Design review of an antibody Fv against ribosomal protein bL27

The target was bL27, a protein of the large ribosomal subunit, from the Patescibacteria group.

Target sequence: MAHKKAGGSTTLGRESESKRLGVKLQDGQYAKVGAILIRQRGTKYHPGLNVKKGKDDTLFSTIAGFVKFTTKKLLKFNGQLKDSKIVNVLPTAPIKK

Starting Fv: VH: QVHLQQSGAELMKPGASVKISCKATGYTFTGYAMEWVKQRPGHGLEWLGEIAPYDGTTHYNEKFKGKATFTTDTSSNTAYMQLSSLTSEDSAVYYCSRTSGYLQMDYWGQGTSVTVSS VL: DIVMTQATPSIPVTPGESVSISCRSNKSLDHEFYPAALYWFLQRPGQSPRLLIFRVSNRYSGVPDRFSGSGSGTAFTLRISRVEAADVGIYFCLQASADTNTFGAGTKLELK

Modelled complex:
């Protein structure tokens, strides 16, 4: 799945591959600078440490590091706290998985 | 502290394969990515790719895919690069270097000279 | 791939002079979502490269403040004030990206 960016699959074009929704890098995976972490519509996942959100809600890494998902309670418009998923990129991998 | 010790010079015949080692000391090996860089006289530096020992993720420069293969042994804190089907174009000095966070290649090995003779 | 060009292969200098080394890319390194991943390295004769500047303008630990980096878009500069004999060597720029990292061809700094 992730290796389509190795240059072998040019028939679909990069735009169609990059627009498939979903989690692109999993917890603990190494991300290069600028790697796409999440393709989403809306903010099911929120940007955390070393992560930025583009205008189309795509989450990108700003550093070379290791993906880490966390959960945080955030206040929703209806006044309730809801567990929200945060995507972080850590500069070094944790010692234990 | 941080030190990357590479294996010694190699004299190889065309068509052979060679495996270069890079032993890391002074830091947590699985916490960082390891880069591989080629340097030929008159050709500057070329990035071959990288491996993250933590999860085994590799990224290869497309130009060297099939030529270079990266592996690690986390029990010995050692990264390896294998070059296959050697030609004279593979004669170069090869470096390992580590990467983390905002830093790219902040520590480098001493280099390993590979010479492919006809 | 992003091509990095260092148009000047060699610059002769006298100790005490200031010098600028240019690096250009064929595509903008500015990114909507993160600062440019542009780096400078020095390789002294007989040595491995060493990191000088990360992310355009940040000096790596132990690098003297007479080294500075600047630029944006497609044009980047490493400036060395008060050049010393120890600054002799080849200077490389590097861009990092999600796909491929690429180096410039290098600019050699030589004493006159």
């Amino acid at each position: 799945m992730a290796h389509k960016k190795a240059g072998g699959s040019t028939t679909l074009g990069r735009e169609s591959e990059s627009k498939r929704l979903g989690v692109k890098l999993q917890d603990g995976q190494y991300a290069k600078v600028g790697a796409i972490l999440i393709r989403q519509r809306g903010t099911k996942y929120h940007p955390g440490l070393n992560v930025k959100k583009g205008k189309d809600d795509t989450l990108f890494s700003t550093i070379a590091g290791f993906v880490k998902f966390t959960t945080k309670k955030l206040l929703k418009f209806n006044g309730q706290l809801k567990d929200s998923k945060i995507v972080n990129v850590l500069p070094t991998a944790p010692i234990k998985k | 502290q941080v030190h990357l010790q590479q294996s010694g010079a190699e004299l190889m015949k065309p068509g052979a394969s060679v495996k270069i080692s890079c032993k890391a000391t002074g830091y947590t090996f699985t916490g960082y990515a390891m880069e591989w860089v080629k340097q030929r006289p008159g050709h500057g530096l070329e990035w071959l790719g990288e491996i993250a020992p933590y999860d085994g993720t590799t990224h290869y420069n497309e130009k060297f895919k099939g030529k270079a293969t990266f592996t690690t042994d986390t029990s010995s804190n050692t990264a390896y690069m294998q070059l296959s089907s050697l030609t004279s174009e593979d004669s170069a000095v090869y470096y390992c270097s580590r990467t983390s966070g905002y830093l790219q290649m902040d520590y480098w090995g001493q280099g390993t000279s590979v010479t492919v003779s006809s | 791939d992003i091509v990095m060009t260092q148009a000047t292969p060699s610059i002769p200098v006298t100790p005490g002079e200031s010098v600028s080394i240019s690096c250009r890319s064929n595509k903008s390194l500015d990114h909507e979502f993160y600062p440019a991943a542009l780096y400078w390295f020095l390789q002294r004769p007989g040595q491995s490269p060493r990191l000088l500047i990360f992310r355009v303008s940040n000096r790596y630990s132990g690098v003297p403040d007479r080294f500075s980096g600047s630029g944006s878009g497609t044009a980047f500069t490493l400036r060395i004030s008060r050049v010393e004999a120890a600054d002799v060597g080849i200077y490389f720029c590097l861009q990092a990206s999600a796909d491929t990292n690429t180096f410039g061809a290098g600019t050699k700094l030589e004493l006159k």

The site combined strand residues Y30, F60 and F66 with loops at K32 to G34, T62 to A64 and P91 to P94. Binder residues are labelled HC (heavy chain) or LC (light chain) and numbered sequentially along each chain; unlabelled residues are the target's. All structures and binding outcomes here were computed, and none was measured. Each variant was built on, and compared with, the incumbent, meaning the best design up to that point.

1. HC G31->R / HC E50->D / LC A98->V ranked better than the starting design and became the incumbent. In CDR-H1, HC R31 kept the glycine's backbone hydrogen bond with A93, while its long side chain added packing against T92 and I95 and hydrogen bonding to T92 and A93. The shorter HC D50 retained the K32 salt bridge but left Y30. LC V98 still bonded to the V33 backbone and now reached A35. Together, the gains apparently outweighed the losses.

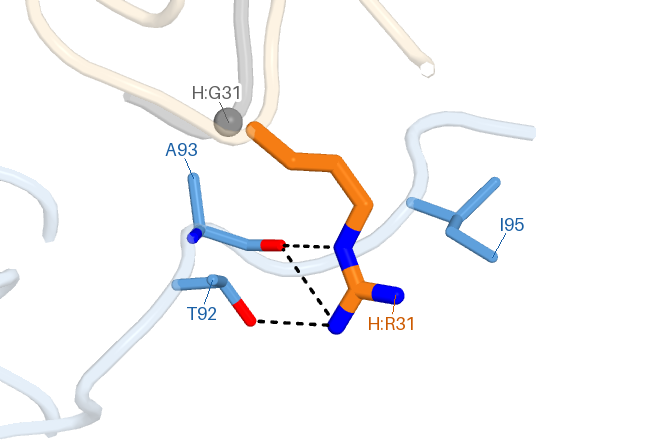
HC G31->R beside T92, A93 and I95, with the old side chain gray, the new one orange and target residues blue. These views use one predicted model apiece and draw its polar contacts as dashes; the text counts only contacts that most of the models share.

2. HC D55->S / HC T57->W was favored by the calculation, and both CDR-H2 mutations were carried forward. HC D55 had rested against Q29, whereas the small serine hydrogen-bonded to the G28 backbone. HC T57 had contacted Y30; the tryptophan instead lay against Q26 and Q29, plausibly because a broad ring suits their flat amide groups.

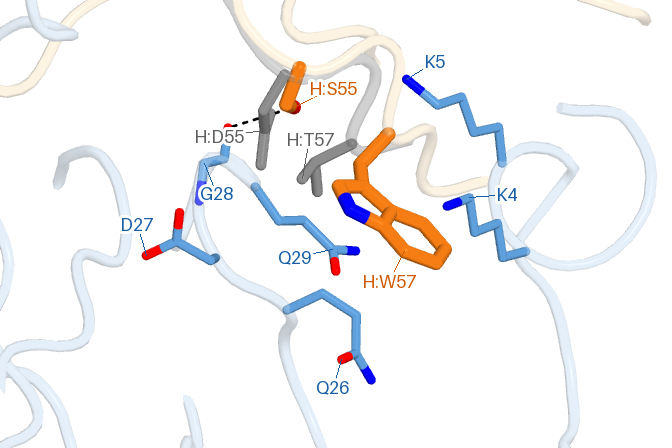
HC D55->S / HC T57->W near Q26, D27, G28 and Q29, with the old binder laid onto the new pose.

3. With HC T99->I / HC G101->M, predicted binding was far weaker, and no reliable pose emerged. In the incumbent's CDR-H3, HC T99 lay against Y30 and HC G101 made a backbone hydrogen bond with P91. Larger side chains may not have fitted so close to the target.

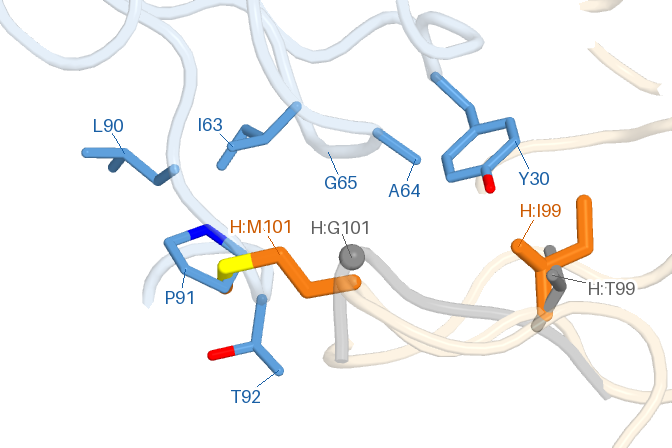
HC T99->I / HC G101->M near Y30, A64 and P91, with the variant laid onto the earlier design's pose.

4. HC D50->S / LC Y34->H ranked much worse. The neutral serine lost the K32 salt bridge. In CDR-L1, the tyrosine had covered V33, G34, F60 and T62, but the smaller histidine reached only V33 and T62. Lost charge pairing, reduced aromatic coverage or both could have been responsible.

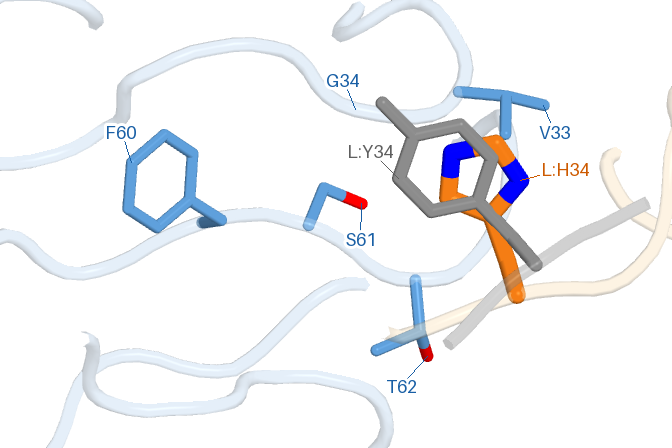
LC Y34->H beside V33, G34, F60 and T62.

5. For HC S100->G / HC Y102->D, the predicted effect was strongly negative. HC S100 had only grazed the target, but HC Y102 had packed against P91 and T92, which the aspartate failed to do. A carboxylate is a poor substitute for an aromatic ring against proline. The HC D50 salt bridge and the LC V98 backbone bond also disappeared, suggesting a wider disturbance.

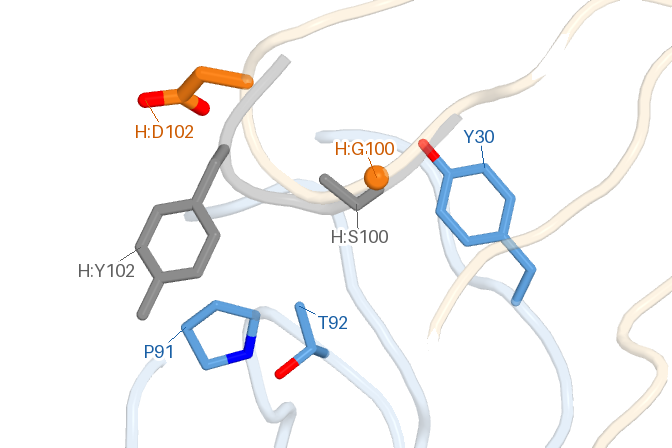
HC S100->G / HC Y102->D near Y30, P91 and T92.

6. HC T30->R / HC H59->S / HC S100->W was heavily disfavored by the calculation. HC R30 traded the threonine's K96 packing for glancing contacts, and HC position 59 stayed marginal. HC W100 packed against P91 and T92 where the serine had only brushed them, but HC Y102 lost T92. The tryptophan may have competed with its neighbor for that surface.

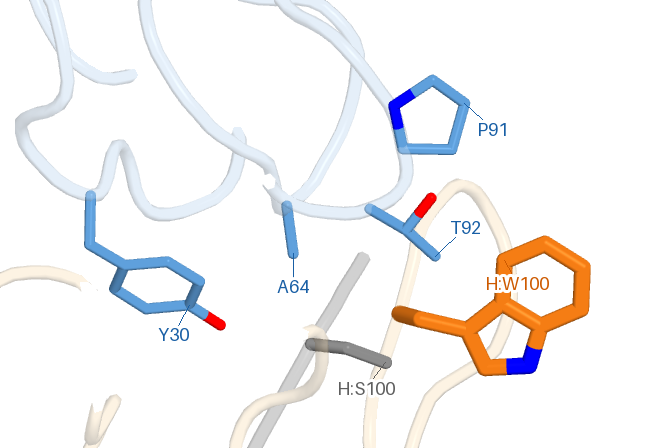
HC S100->W among Y30, A64, P91 and T92.

7. LC Y39->D / LC N101->S was expected to enhance affinity and became the incumbent. Neither residue at LC position 39 made steady target contact, and LC S101 in CDR-L3 preserved the asparagine's hydrogen bond to K32. LC F33 gained packing against K52, but that had also happened in variants 4 to 6, so the contacts did not explain the improvement.

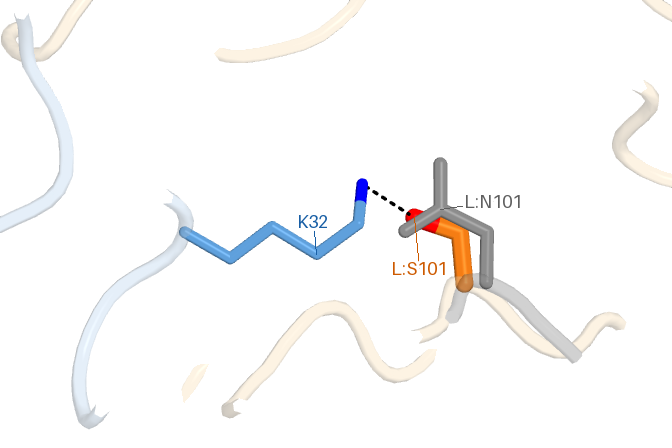
LC N101->S beside K32.

8. HC G101->M / LC V98->Q ranked far worse and yielded no trustworthy pose. Both original residues had made backbone hydrogen bonds, HC G101 with P91 and LC V98 with V33. The methionine was shared with variant 3, which cast suspicion on bulk at HC position 101 without isolating it.

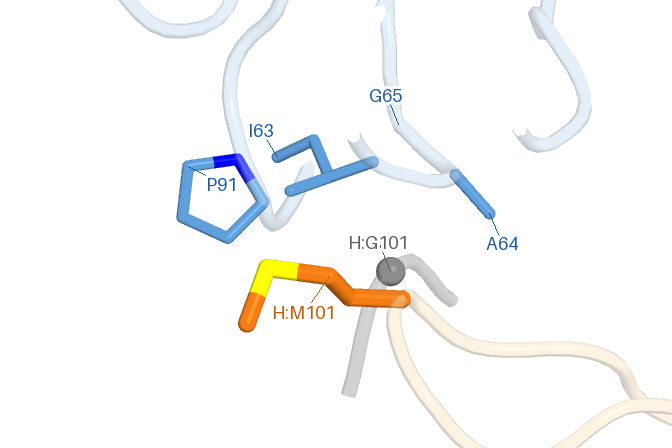
HC G101->M near I63, A64, G65 and P91.

9. HC G56->D / HC S100->K was expected to reduce affinity sharply. HC position 56 remained without steady contact. In this incumbent, HC S100 made a backbone hydrogen bond to Y30; the lysine lost it and packed against T92, while HC Y102 lost T92, as it had beside the tryptophan. A salt bridge between HC E35 and K32 vanished too.

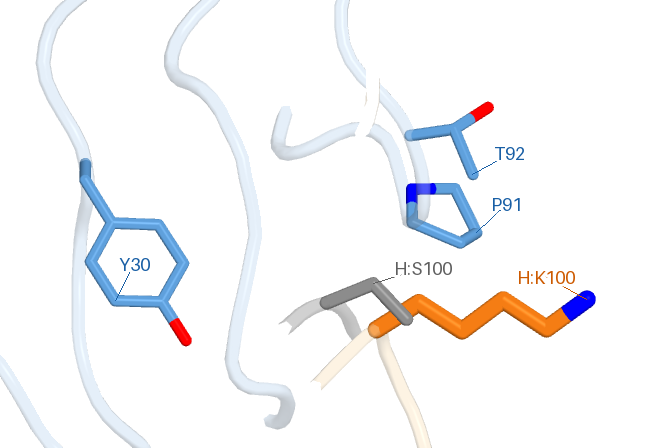
HC S100->K near Y30, P91 and T92.

10. HC H59->Y / LC H31->P / LC F33->Y left predicted binding essentially unchanged, and the incumbent stayed. HC Y59 reached L25 where the histidine had skimmed Q29, while LC P31 gave up packing against F60. LC Y33 contacted K52 and F60 just as the phenylalanine had. The gain and loss may have cancelled, or both may have mattered little.

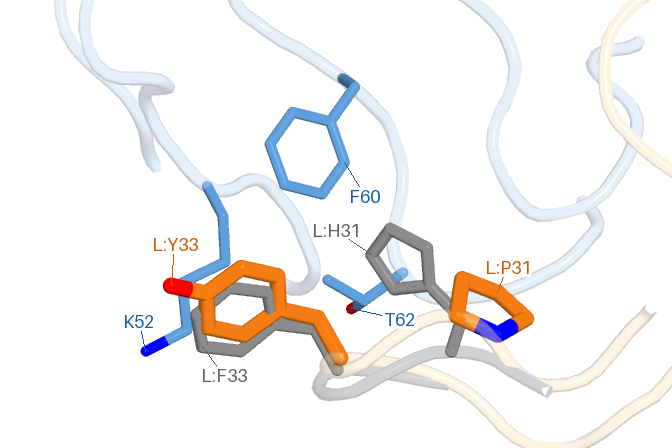
LC H31->P / LC F33->Y near K52, F60 and T62.

11. The calculation disfavored HC P53->H / HC Q104->A / LC V98->P. The HC positions had little or no target contact before or after. LC P98 still packed against G34 but lost the backbone bond with V33, consistent with proline's lack of an amide hydrogen. Elsewhere, HC R31 lost its side-chain bond to A93 and HC Y54 left G28.

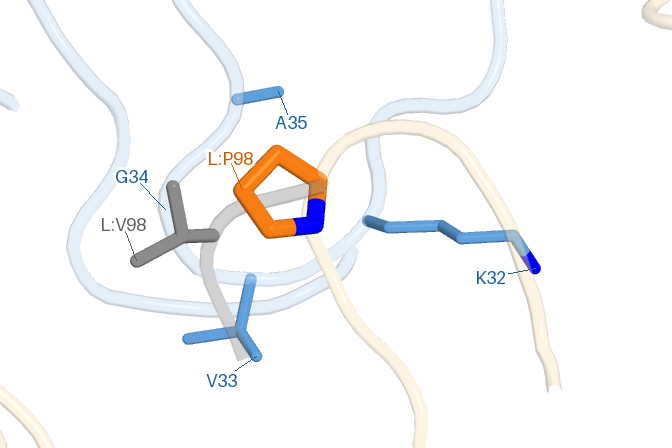
LC V98->P beside K32, V33, G34 and A35.

12. Predicted binding was weaker with HC Y102->D / LC F33->H / LC V98->A. The aspartate scarcely reached P91 and T92, LC H33 kept F60 but lost K52, and the HC E35 salt bridge broke. LC A98 lost both the V33 bond and the G34 packing. Alanine had made that bond in the starting design, so its loss probably depended on the surrounding changes.

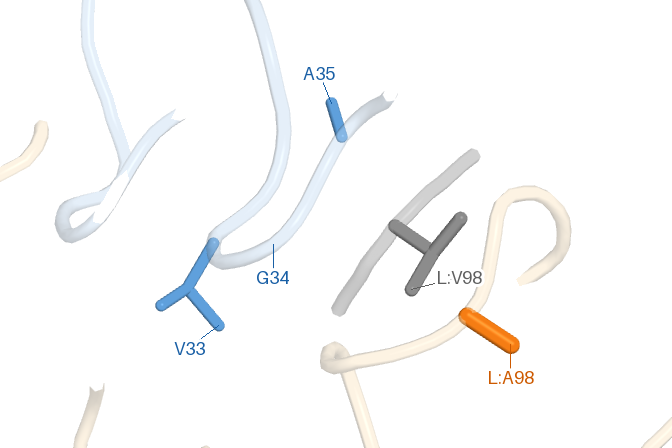
LC V98->A beside V33, G34 and A35.

13. HC D50->I / LC S101->G had a large negative predicted effect. HC D50 by now only grazed Y30 and K32, and the isoleucine added packing against Y30. However, the glycine lost the K32 hydrogen bond, the pose shifted, and framework residue HC W47 left K32. Stripping polar groups from around a lysine probably cost more than the new packing returned.

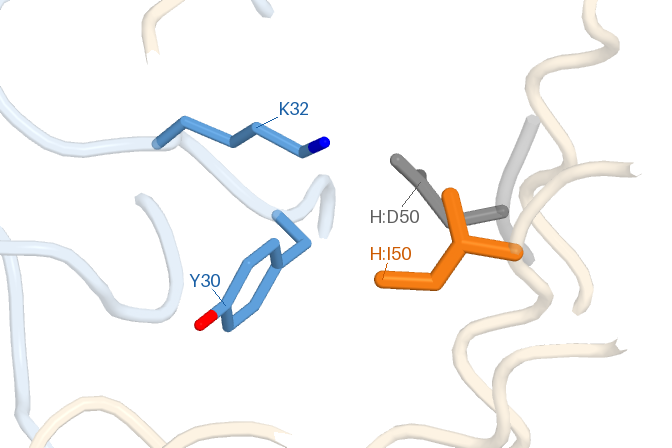
HC D50->I near Y30 and K32.

14. HC G101->S / LC S101->D ranked far below the incumbent. LC D101 replaced the hydrogen bond to K32 with a salt bridge, though HC W47 lost its packing there. HC S101 pressed against A64 and P91 without the glycine's backbone bond. Even a small side chain may have displaced CDR-H3, or another acid may have crowded those already near K32.

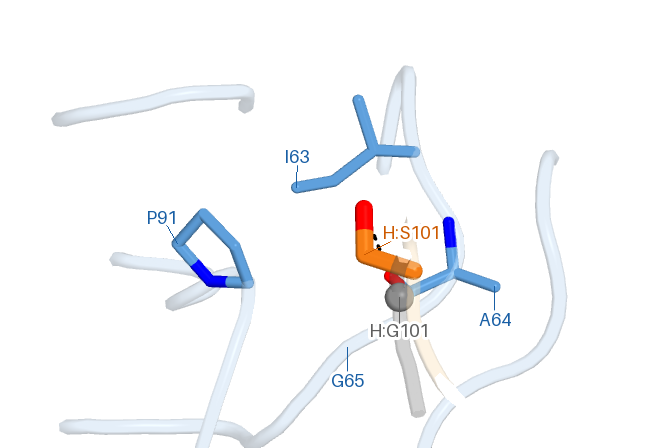
HC G101->S near I63, A64, G65 and P91.

15. HC R31->L / HC W57->F / LC S97->N ranked about level with the incumbent and was not adopted. The leucine kept the A93 backbone bond and I95 packing but lost T92 and the arginine's side-chain hydrogen bonds. The phenylalanine kept Q26 and Q29 while losing H3, and LC position 97 remained peripheral. The lost contacts therefore looked dispensable, at least in this combination.

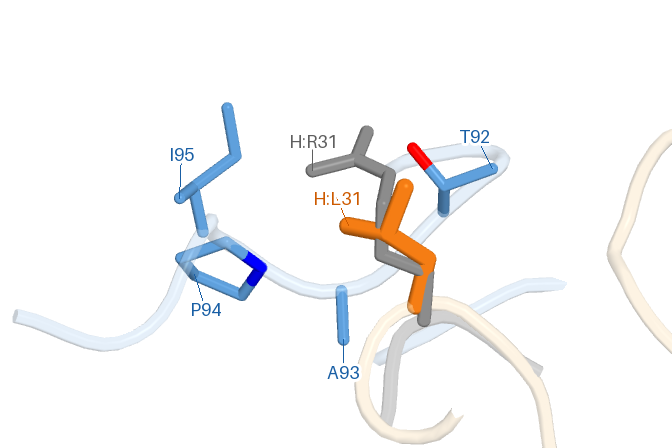
HC R31->L beside T92, A93, P94 and I95.

16. HC A52->G / LC F33->M / LC S101->G was strongly disfavored by the calculation. Removing the HC A52 methyl group ended its packing against F66. The flexible methionine kept F60 but not K52, and LC G101 again lacked the K32 hydrogen bond. Any of these losses could have contributed.

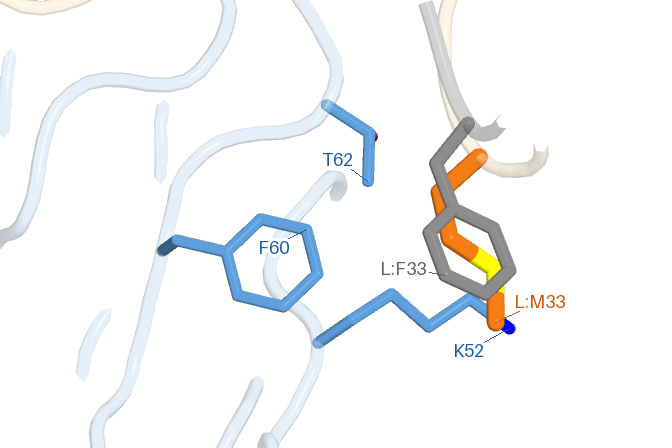
LC F33->M near K52, F60 and T62.

The best design was variant 7, which ranked far better than the start. It carried HC G31->R / HC E50->D / HC D55->S / HC T57->W / LC Y39->D / LC A98->V / LC N101->S, and its interface was predicted with confidence.

Final Fv: VH: QVHLQQSGAELMKPGASVKISCKATGYTFTRYAMEWVKQRPGHGLEWLGDIAPYSGWTHYNEKFKGKATFTTDTSSNTAYMQLSSLTSEDSAVYYCSRTSGYLQMDYWGQGTSVTVSS VL: DIVMTQATPSIPVTPGESVSISCRSNKSLDHEFYPAALDWFLQRPGQSPRLLIFRVSNRYSGVPDRFSGSGSGTAFTLRISRVEAADVGIYFCLQASVDTSTFGAGTKLELK

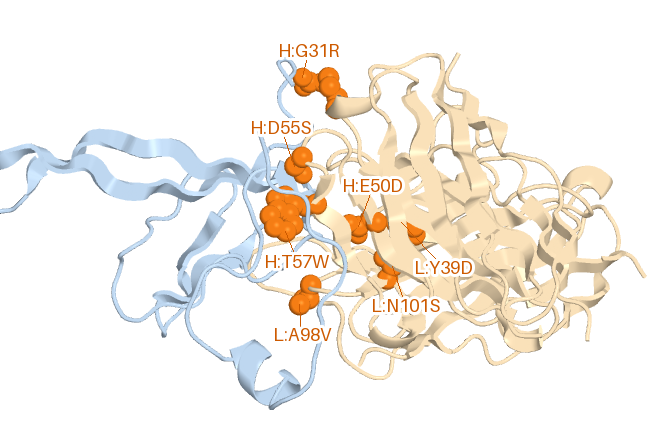
The whole final complex, with the target pale blue, the binder pale orange and side chains that differ from the start as orange spheres.

No mutation was tested alone, so the preferences of individual positions remain inferences. The predictions favored a polar setting for K32, with acids at HC E35 and HC D50 and a hydrogen bond from LC S101, alongside packing from HC W47. They favored backbone pairing with A93, P91 and V33, through HC position 31, HC G101 and LC V98 respectively. Small residues suited the surface around Y30 and F66, as at HC A33, HC A52, HC T99 and HC S100, and serine at HC position 55 suited the G28 backbone.

Aromatic rings were preferred at HC position 57 against Q26 and Q29, at HC position 102 against P91 and T92, and at LC positions 33 and 34 around F60. Leucine at HC position 31, phenylalanine at HC position 57 and tyrosine at LC position 33 appeared tolerable. The calculations argued against a side chain at HC position 101, replacing HC S100, an acid at HC position 102, proline at LC position 98 and removing polar groups near K32.